Mutating an antibody Fv against a DUF4878 domain-containing protein

The target, a DUF4878 domain-containing protein from Bacillales: MKKLFISFIGLIALLTGCNQGASSEDIANLAYEWEKANFDRDYEQQQKYIYEEGSYEAYKGDEKIDSGLKYGDIRYEIYFDERIERYYIFTDFKNPNGENSVEDNIVLRKKDEEWKVDTSESLDIVRKDISEKFAREACINCK

The starting Fv: VH: EVQLLESGGDLIQPGGSLRLSCAASGVILSKYPMSWVRQAPGKGLEWVSIIINPIGIIYADSVKGRFTISRDNSKNTLYLQMHSLRAEDTAVYYCARHNLRGTMDVWGKGTTVTVSS VL: DIVMTQSPSFLSASVGDRVTITCRASQGIENYLAWYQQKPGKAPKLLIQAASTLQSGVPSRFSGSGSGTEFTLTISSLQPEDFATYYCQQYYATPLTFGQGTKVEIK

This is the structural model for those sequences.
């Protein structure tokens, strides 16, 4: 009886603990969905991820497209600022619509227990500054 | 202070080619949508093309297949490569930065393209 | 393509006059409308975004209103520096399109 009670308490604590933080894979998937929405010109999908409404340039009246962008096409460098609860993601990938490379910055900010893209803060971060100040949380598809 | 400066406008014959440049300072161009907008002598404004964080490029029908918008992030410079120029392409060409709300809040001073025999 | 039609195309006014310029869209564009001012030999300057939101540094005598298909730019008391051409522009859908312009001249 005591063993079973302890096991239930331990399991409950682990489950509640899992809800406190996102995995690096969850963060990279969010960044992918954001980049895909951008390259697809998918206004409705973009608005699901935006911290502050109306902050991205897909045109509401335009038809979305299929860019073909895949999760595995993107290199993700992930940093976490625990003092102010920010993820900083730097993405590198081949432009699905061209031959050039894309380098993007994504700041995730928490809103109502969900991570949202703060497009304004995304303009302010520089990869060199972030990488020198914080330990890299993860690097996904980095080789 | 954000500044945009166009260059490369010239007098050219029909069928010719020309490349316009837009050098930016005080802003990283790759983070904003950028447009070319033109104005024929005595006429209104006509949107030509937009590049959206290299994720999308859209052209006005009047220039599709003849003009190519691009940018060089290492030089913080926007380009408009024009081919098969016609008399109706005669205009002052402006580059403009879109803000994150979608409007063009910073404009260059313009560069003049004249297509004439 | 969304056609933007301004009225009037030309307007003669005196300093101190209230000036109203209208812009009609050929289809609903919600509030995705901007107003620009252009003085001779100069680049356009953004005055208003989202139909009614004044840009920083734009005098409070400028105001915008409307949604859907009908929009208005108002200058409550025309100043000498306001003699210019004004353009509306929709940014609801590509291609982005401007009105033909309204030239405001000294009477």
């Amino acid at each position: 009886m005591k063993k079973l009670f302890i096991s239930f308490i331990g399991l409950i604590a682990l489950l509640t603990g899992c809800n406190q933080g996102a995995s690096s894979e969850d963060i990279a998937n969010l960044a992918y969905e954001w980049e895909k929405a951008n390259f697809d010109r998918d206004y409705e999908q973009q608005q699901k991820y935006i911290y502050e409404e109306g902050s991205y340039e897909a045109y509401k009246g335009d038809e979305k497209i299929d860019s073909g962008l895949k999760y595995g096409d993107i290199r993700y460098e992930i940093y976490f600022d625990e003092r102010i609860e920010r993820y900083y993601i730097f993405t590198d990938f081949k432009n699905p619509n061209g031959e050039n490379s894309v380098e993007d910055n994504i700041v995730l900010r928490k809103k109502d227990e969900e991570w949202k893209v703060d497009t304004s803060e995304s303009l302010d971060i520089v990869r060199k500054d972030i990488s020198e100040k914080f330990a890299r949380e993860a690097c996904i598809n980095c080789k | 202070e954000v500044q945009l400066l166009e260059s490369g406008g010239d007098l050219i014959q029909p069928g010719g080619s020309l490349r316009l440049s837009c050098a930016a300072s005080g802003v990283i161009l790759s983070k904003y949508p950028m447009s070319w907008v033109r104005q024929a002598p005595g006429k209104g404004l006509e949107w030509v093309s937009i590049i959206i964080n290299p994720i999308g490029i859209i052209y006005a029908d009047s220039v599709k297949g003849r003009f190519t918008i691009s940018r060089d992030n290492s030089k913080n410079t926007l380009y408009l490569q024009m081919h098969s120029l016609r008399a109706e392409d005669t205009a002052v060409y402006y580059c403009a930065r879109h803000n994150l709300r979608g409007t063009m809040d910073v404009w260059g001073k313009g560069t003049t393209v004249t297509v004439s025999s | 393509d969304i056609v933007m039609t301004q009225s009037p195309s030309f307007l003669s006014a005196s300093v101190g006059d209230r000036v109203t310029i209208t812009c009609r869209a050929s289809q609903g564009i919600e509030n995705y409308l901007a107003w620009y001012q252009q003085k001779p030999g100069k680049a356009p300057k953004l005055l208003i975004q989202a139909a009614s939101t004044l840009q920083s540094g734009v005098p409070s005598r400028f105001s915008g209103s409307g949604s859907g298909t009908e929009f208005t730019l108002t200058i409550s008391s025309l100043q000498p520096e306001d003699f210019a051409t004004y353009y509306c522009q929709q940014y609801y859908a590509t291609p982005l399109t401007f009105g033909q312009g309204t030239k405001v001249e000294i009477k």

In the starting model, the light chain gathered around target loop residues Y59 to D62, while the heavy chain met target N38, F39, R41, Y59 and L123. All structures, and all gains, losses and ties in binding, were computed rather than measured. Numbering is sequential along each chain, and the parent is the best design at the time.

Step 1 combined heavy-chain I to F at position 55, I to Y at 58 and H to R at 98 with light-chain A to N at 93. On the target, the first old residue touched N38, F39 and N97, the second R41, the third Y59 only faintly, and the fourth G61. The binder bearing these mutations was predicted to stick better than the parent, and replaced it. Heavy-chain Y58 added a hydrogen bond to target R41, while heavy-chain R98 formed a salt bridge with target E57 and hydrogen bonds to the nearby backbone. The other substitutions kept their packing partners. The new polar contacts may have helped, but no mutation was tested alone.

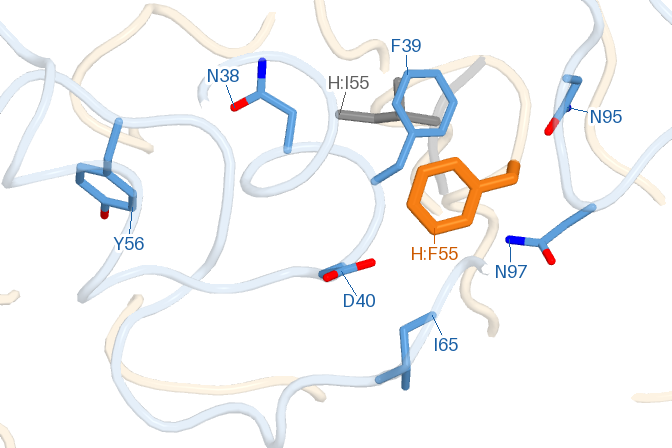
Heavy-chain I to F at position 55, with the old side chain gray, the new one orange, and target residues including N38, F39 and N97 blue. The close-ups each come from a single predicted structure, whose polar contacts are dashed; some don't hold up in repeat predictions, and the text doesn't count them.

Step 2 changed heavy-chain G to D at position 56, which had no lasting target contact. With aspartate installed, the Fv was expected to prove a superior binder, and it became the parent. The new carboxylate formed a salt bridge with target R41. Charge pairing probably helped, although the pose also shifted and heavy-chain K31 gained a salt bridge with target D124.

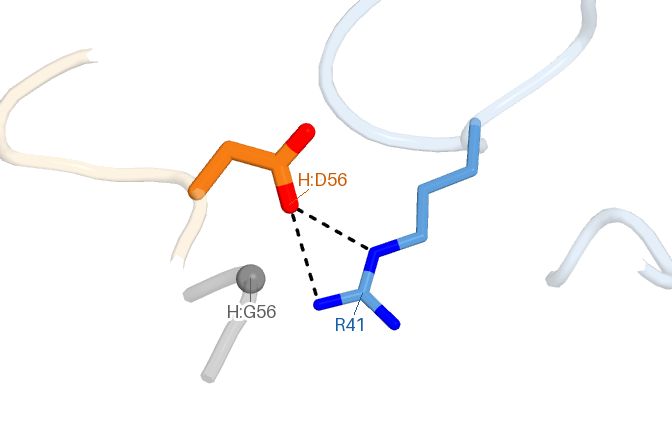
Heavy-chain G to D at position 56, beside target R41.

Step 3 made heavy-chain P to G at position 33, R to F at 98 and L to Y at 100, plus light-chain E to D at 30. The proline and leucine had rested on target S55, the arginine had hydrogen-bonded to target S55, E57 and Y59, and the glutamate had paired with target K60. The variant was computed to be far less able to bind, and was discarded. Heavy-chain G33 lost contact and heavy-chain F98 merely grazed target Y59, though light-chain D30 kept the salt bridge. Losing the arginine's hydrogen bonds was one plausible cause among several.

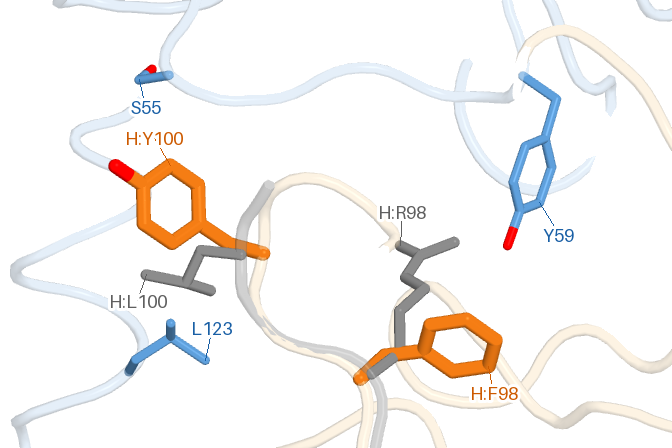
Heavy-chain L to Y at position 100 and R to F at 98, near target S55, Y59 and L123, with the old binder overlaid on the new pose.

Step 4 paired heavy-chain P to N at position 54 with light-chain T to S at 94. The proline had no stable contact, whereas the threonine lay against target Y59 and D62 and hydrogen-bonded to D62. The binder bearing both was predicted to stick worse than the parent, which was retained. The asparagine only brushed target N100, and the serine kept the hydrogen bonds but lost the packing. Either could have been responsible.

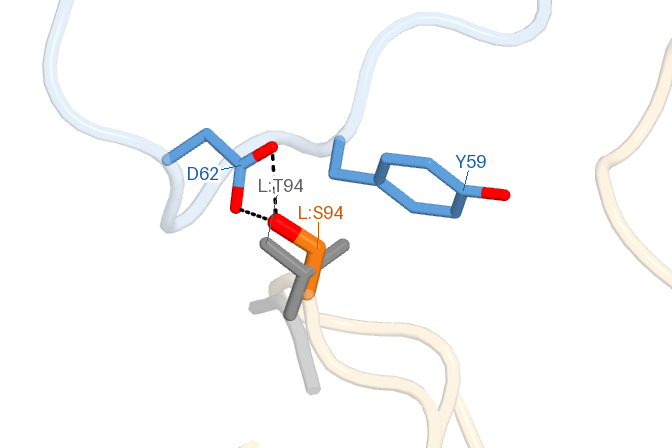
Light-chain T to S at position 94, with target Y59 and D62.

Step 5 introduced heavy-chain Y to W at position 32 and N to L at 53. The tyrosine had scarcely reached target S55, and the asparagine had leaned on target Y56. With these installed, the Fv was modelled as a superior binder and was carried forward. Heavy-chain L53 still packed against target Y56 and added a hydrogen bond through its backbone, while heavy-chain W32 only skimmed target L123. Heavy-chain P54 now met target V102 and D104. Leucine may have suited the aromatic ring and seated its loop better, but its share could not be separated from the tryptophan's.

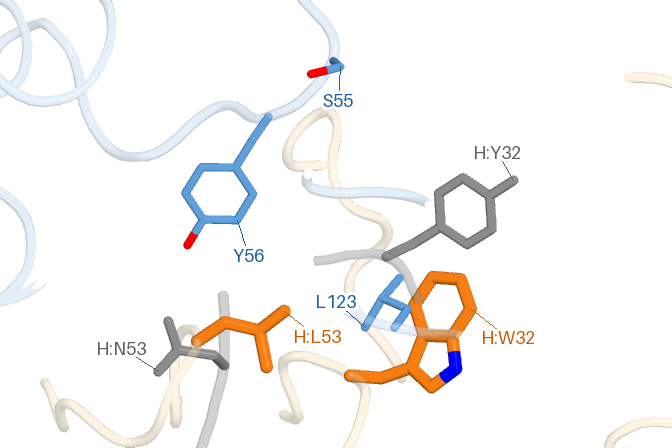
Heavy-chain N to L at position 53 and Y to W at 32, with target S55, Y56 and L123.

Step 6 made light-chain T to S at position 94 alone, where threonine still contacted target Y59 and D62. The mutation was predicted to leave the Fv less able to bind, and was dropped. Again the hydrogen bonds survived and the packing did not. Serine lacks threonine's methyl group, which probably supplied a useful close fit.

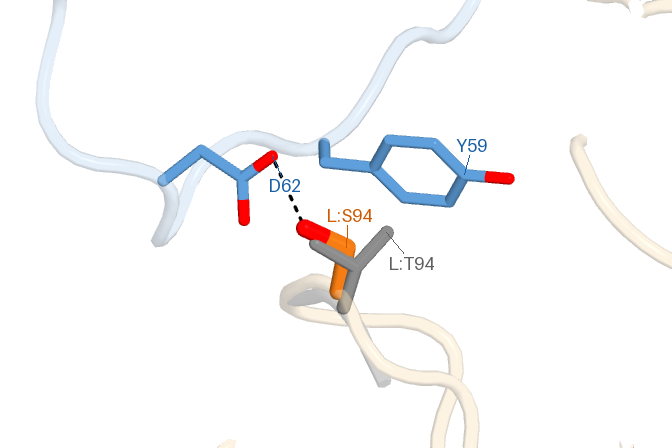
Light-chain T to S at position 94, beside target Y59 and D62.

Step 7 joined the same light-chain T to S at position 94 with heavy-chain S to R at 30, a position without persistent target contact. This binder was computed to stick far worse than the parent. The arginine found no partner, the new serine lost its packing, and heavy-chain F55 let go of target N100. The contacts did not clearly explain why the loss was so large.

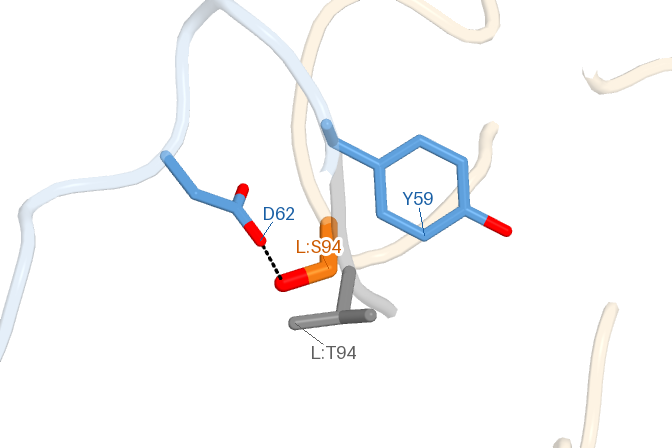
Target Y59 and D62 around light-chain T to S at position 94.

Step 8 changed only heavy-chain P to N at position 54. In this parent, the proline nestled among target N38, F39, V102 and D104. With asparagine installed, the Fv was expected to be an inferior binder. The new residue hardly reached target N100, and heavy-chain L53 lost its hold on target Y56. Proline's rigid, nonpolar ring probably both filled the site and shaped the loop.

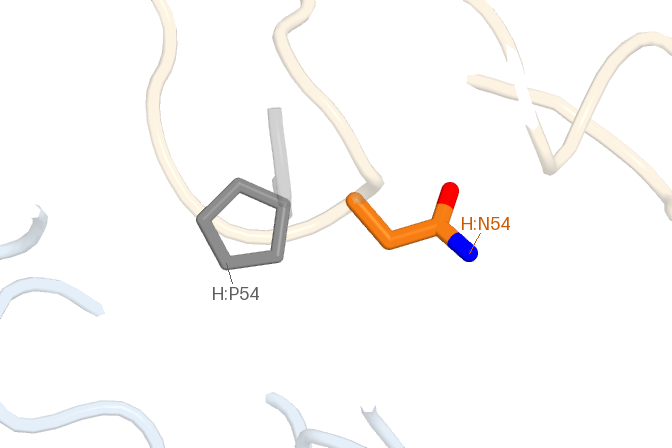
Heavy-chain P to N at position 54, with the old binder overlaid on the new pose.

Step 9 made heavy-chain I to V at position 52, which had rested against target Y59. The variant was predicted to be about as able to bind as the parent, which stayed in place. Valine made only glancing contact with target Y56 and Y59, suggesting that isoleucine's extra carbon contributed little.

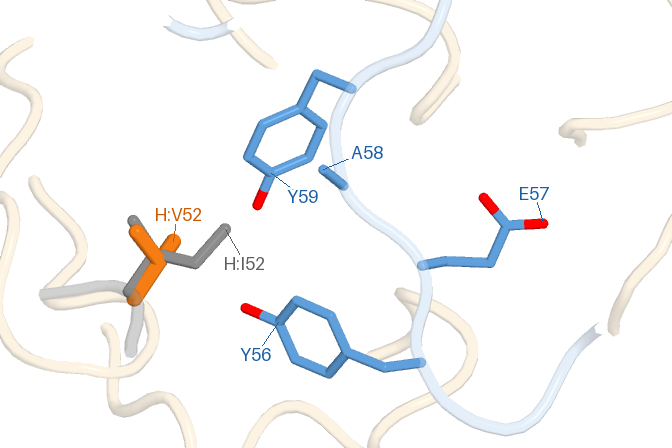
Heavy-chain I to V at position 52, with target Y56 to Y59.

Step 10 made light-chain Y to F at position 91, on the fringe of target Y59. The binder bearing phenylalanine was modelled as sticking worse than the parent. Its contacts were unchanged, so they did not reveal why the hydroxyl mattered.

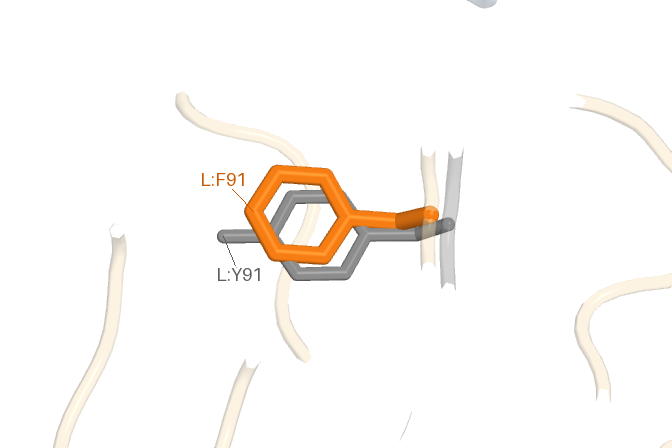
Light-chain Y to F at position 91.

Step 11 changed heavy-chain I to S at position 57, whose backbone hydrogen-bonded to target R41. With serine installed, the Fv was predicted to prove an inferior binder. That bond persisted, but heavy-chain L53, F55 and D56 lost contacts with target Y56, N100 and F39, respectively. The branched isoleucine may have braced the loop for its neighbours.

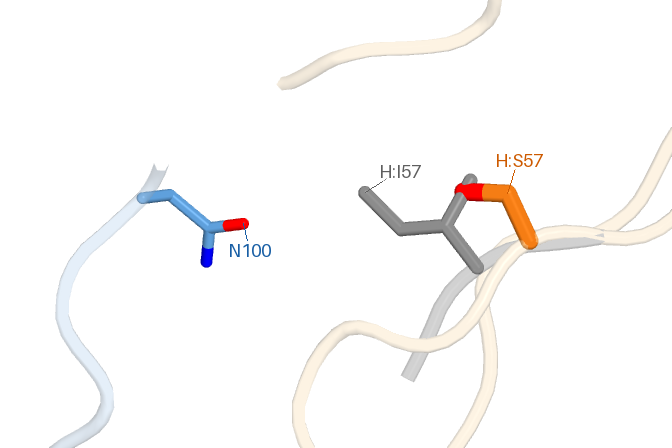
Heavy-chain I to S at position 57, with target N100.

Step 12 combined light-chain Y to H at position 91 and T to S at 94. The tyrosine had grazed target Y59, and the threonine had held target Y59 and D62. The pair was expected to leave the Fv less able to bind. Histidine touched target A58 and Y59 only lightly, and serine this time kept its packing on Y59 but not on D62. Both positions had already been sensitive alone, so both may have contributed.

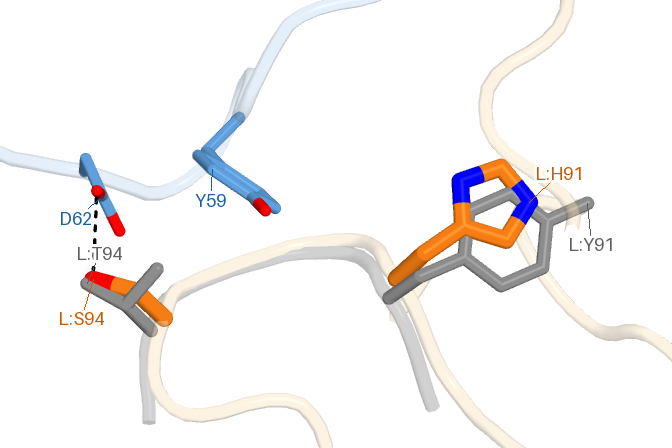
Light-chain T to S at position 94 and Y to H at 91, with target Y59 and D62.

Step 13 made light-chain L to S at position 96, where leucine lay against target Y59. The binder bearing serine was computed to stick worse than the parent. The short polar side chain scarcely reached that tyrosine, and heavy-chain R98 lost its hydrogen bond to it. The ring apparently benefited from a larger hydrophobic neighbour.

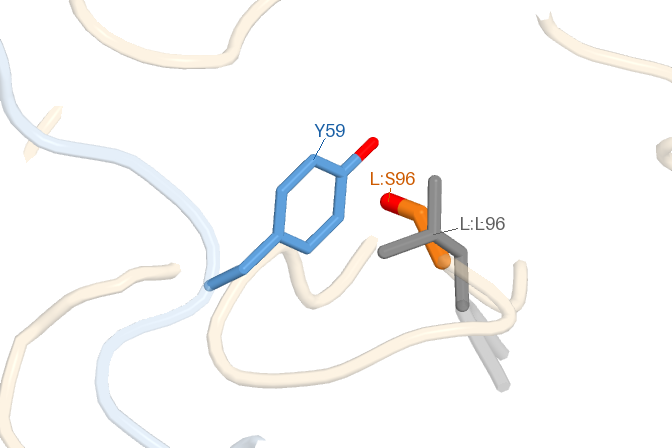
Light-chain L to S at position 96, beside target Y59.

Step 14 changed heavy-chain K to W at position 31. Lysine had lain along target L123 and hydrogen-bonded to its backbone. With tryptophan installed, the Fv was predicted to be an inferior binder. The ring settled on target N105 instead, and heavy-chain L53, F55 and D56 each lost a contact. A slender, flexible donor probably fitted here better than a bulky aromatic.

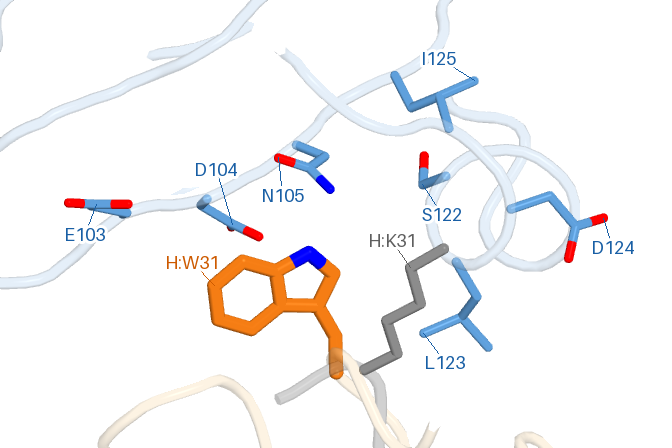
Heavy-chain K to W at position 31, with target residues including N105, L123 and D124.

Step 15 combined heavy-chain D to N at position 56 and Y to D at 58 with light-chain Y to N at 32 and T to R at 94. Both heavy-chain residues had contacted target R41. The light-chain tyrosine had engaged target Y43, E57 and K60, and the threonine target Y59 and D62. The variant was modelled as far less able to bind, and was discarded. Heavy-chain N56 lost the salt bridge, and light-chain N32 fell out of contact. Heavy-chain D58 paired with target R41 and light-chain R94 with target D62, but R94 also brought its positive charge near R41. The new salt bridges seemingly could not offset the combined losses and repulsion.

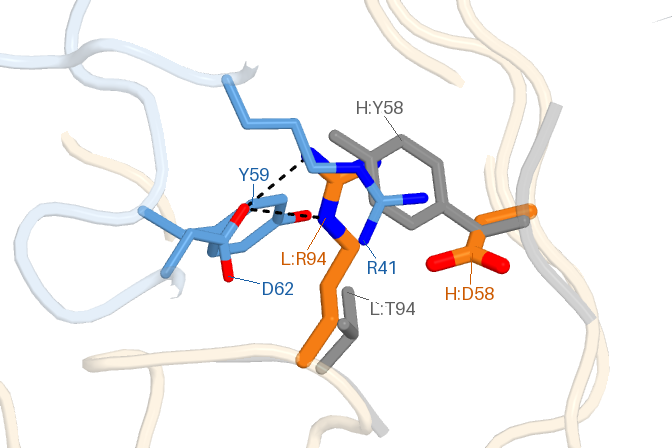
Light-chain T to R at position 94 and heavy-chain Y to D at 58, with target R41, Y59 and D62.

The best design came from step 5 and was predicted to bind far better than the starting Fv. It carried heavy-chain W32, L53, F55, D56, Y58 and R98, and light-chain N93.

Its sequence: VH: EVQLLESGGDLIQPGGSLRLSCAASGVILSKWPMSWVRQAPGKGLEWVSIIILPFDIYYADSVKGRFTISRDNSKNTLYLQMHSLRAEDTAVYYCARRNLRGTMDVWGKGTTVTVSS VL: DIVMTQSPSFLSASVGDRVTITCRASQGIENYLAWYQQKPGKAPKLLIQAASTLQSGVPSRFSGSGSGTEFTLTISSLQPEDFATYYCQQYYNTPLTFGQGTKVEIK

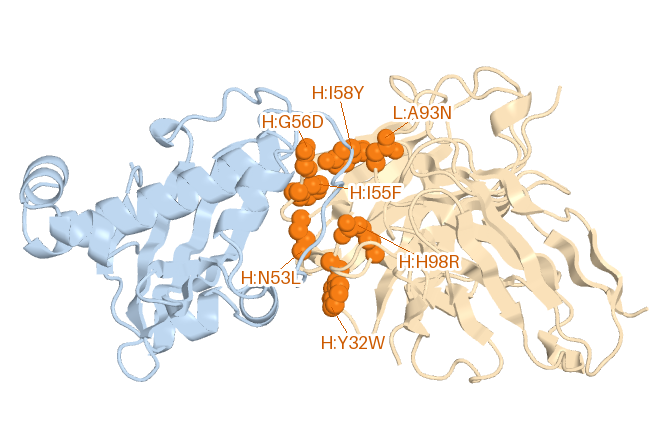
The whole final complex, with the target pale blue, the binder pale orange and the mutated side chains as orange spheres.

The predictions favored a binder that enclosed the target loop from Y56 to D62. Around target Y59, this meant leucine at light-chain 96, threonine at light-chain 94, isoleucine or valine at heavy-chain 52, and probably a hydrogen-bonding arginine at heavy-chain 98. Light-chain E30, Y32 and Y92 held target K60 through charge, packing and backbone pairing. Elsewhere, the models favored an acid at heavy-chain 56 facing target R41, proline at heavy-chain 54 against target F39 and V102, and lysine at heavy-chain 31 beside target L123. Heavy-chain L53 and Y58 supplied packing, though each arrived with other mutations.

The predictions argued against serine at light-chain 94 or 96 or heavy-chain 57, tryptophan at heavy-chain 31, and replacing light-chain Y91 despite its slight contact. More tentatively, they argued against placing a positive charge beside target R41.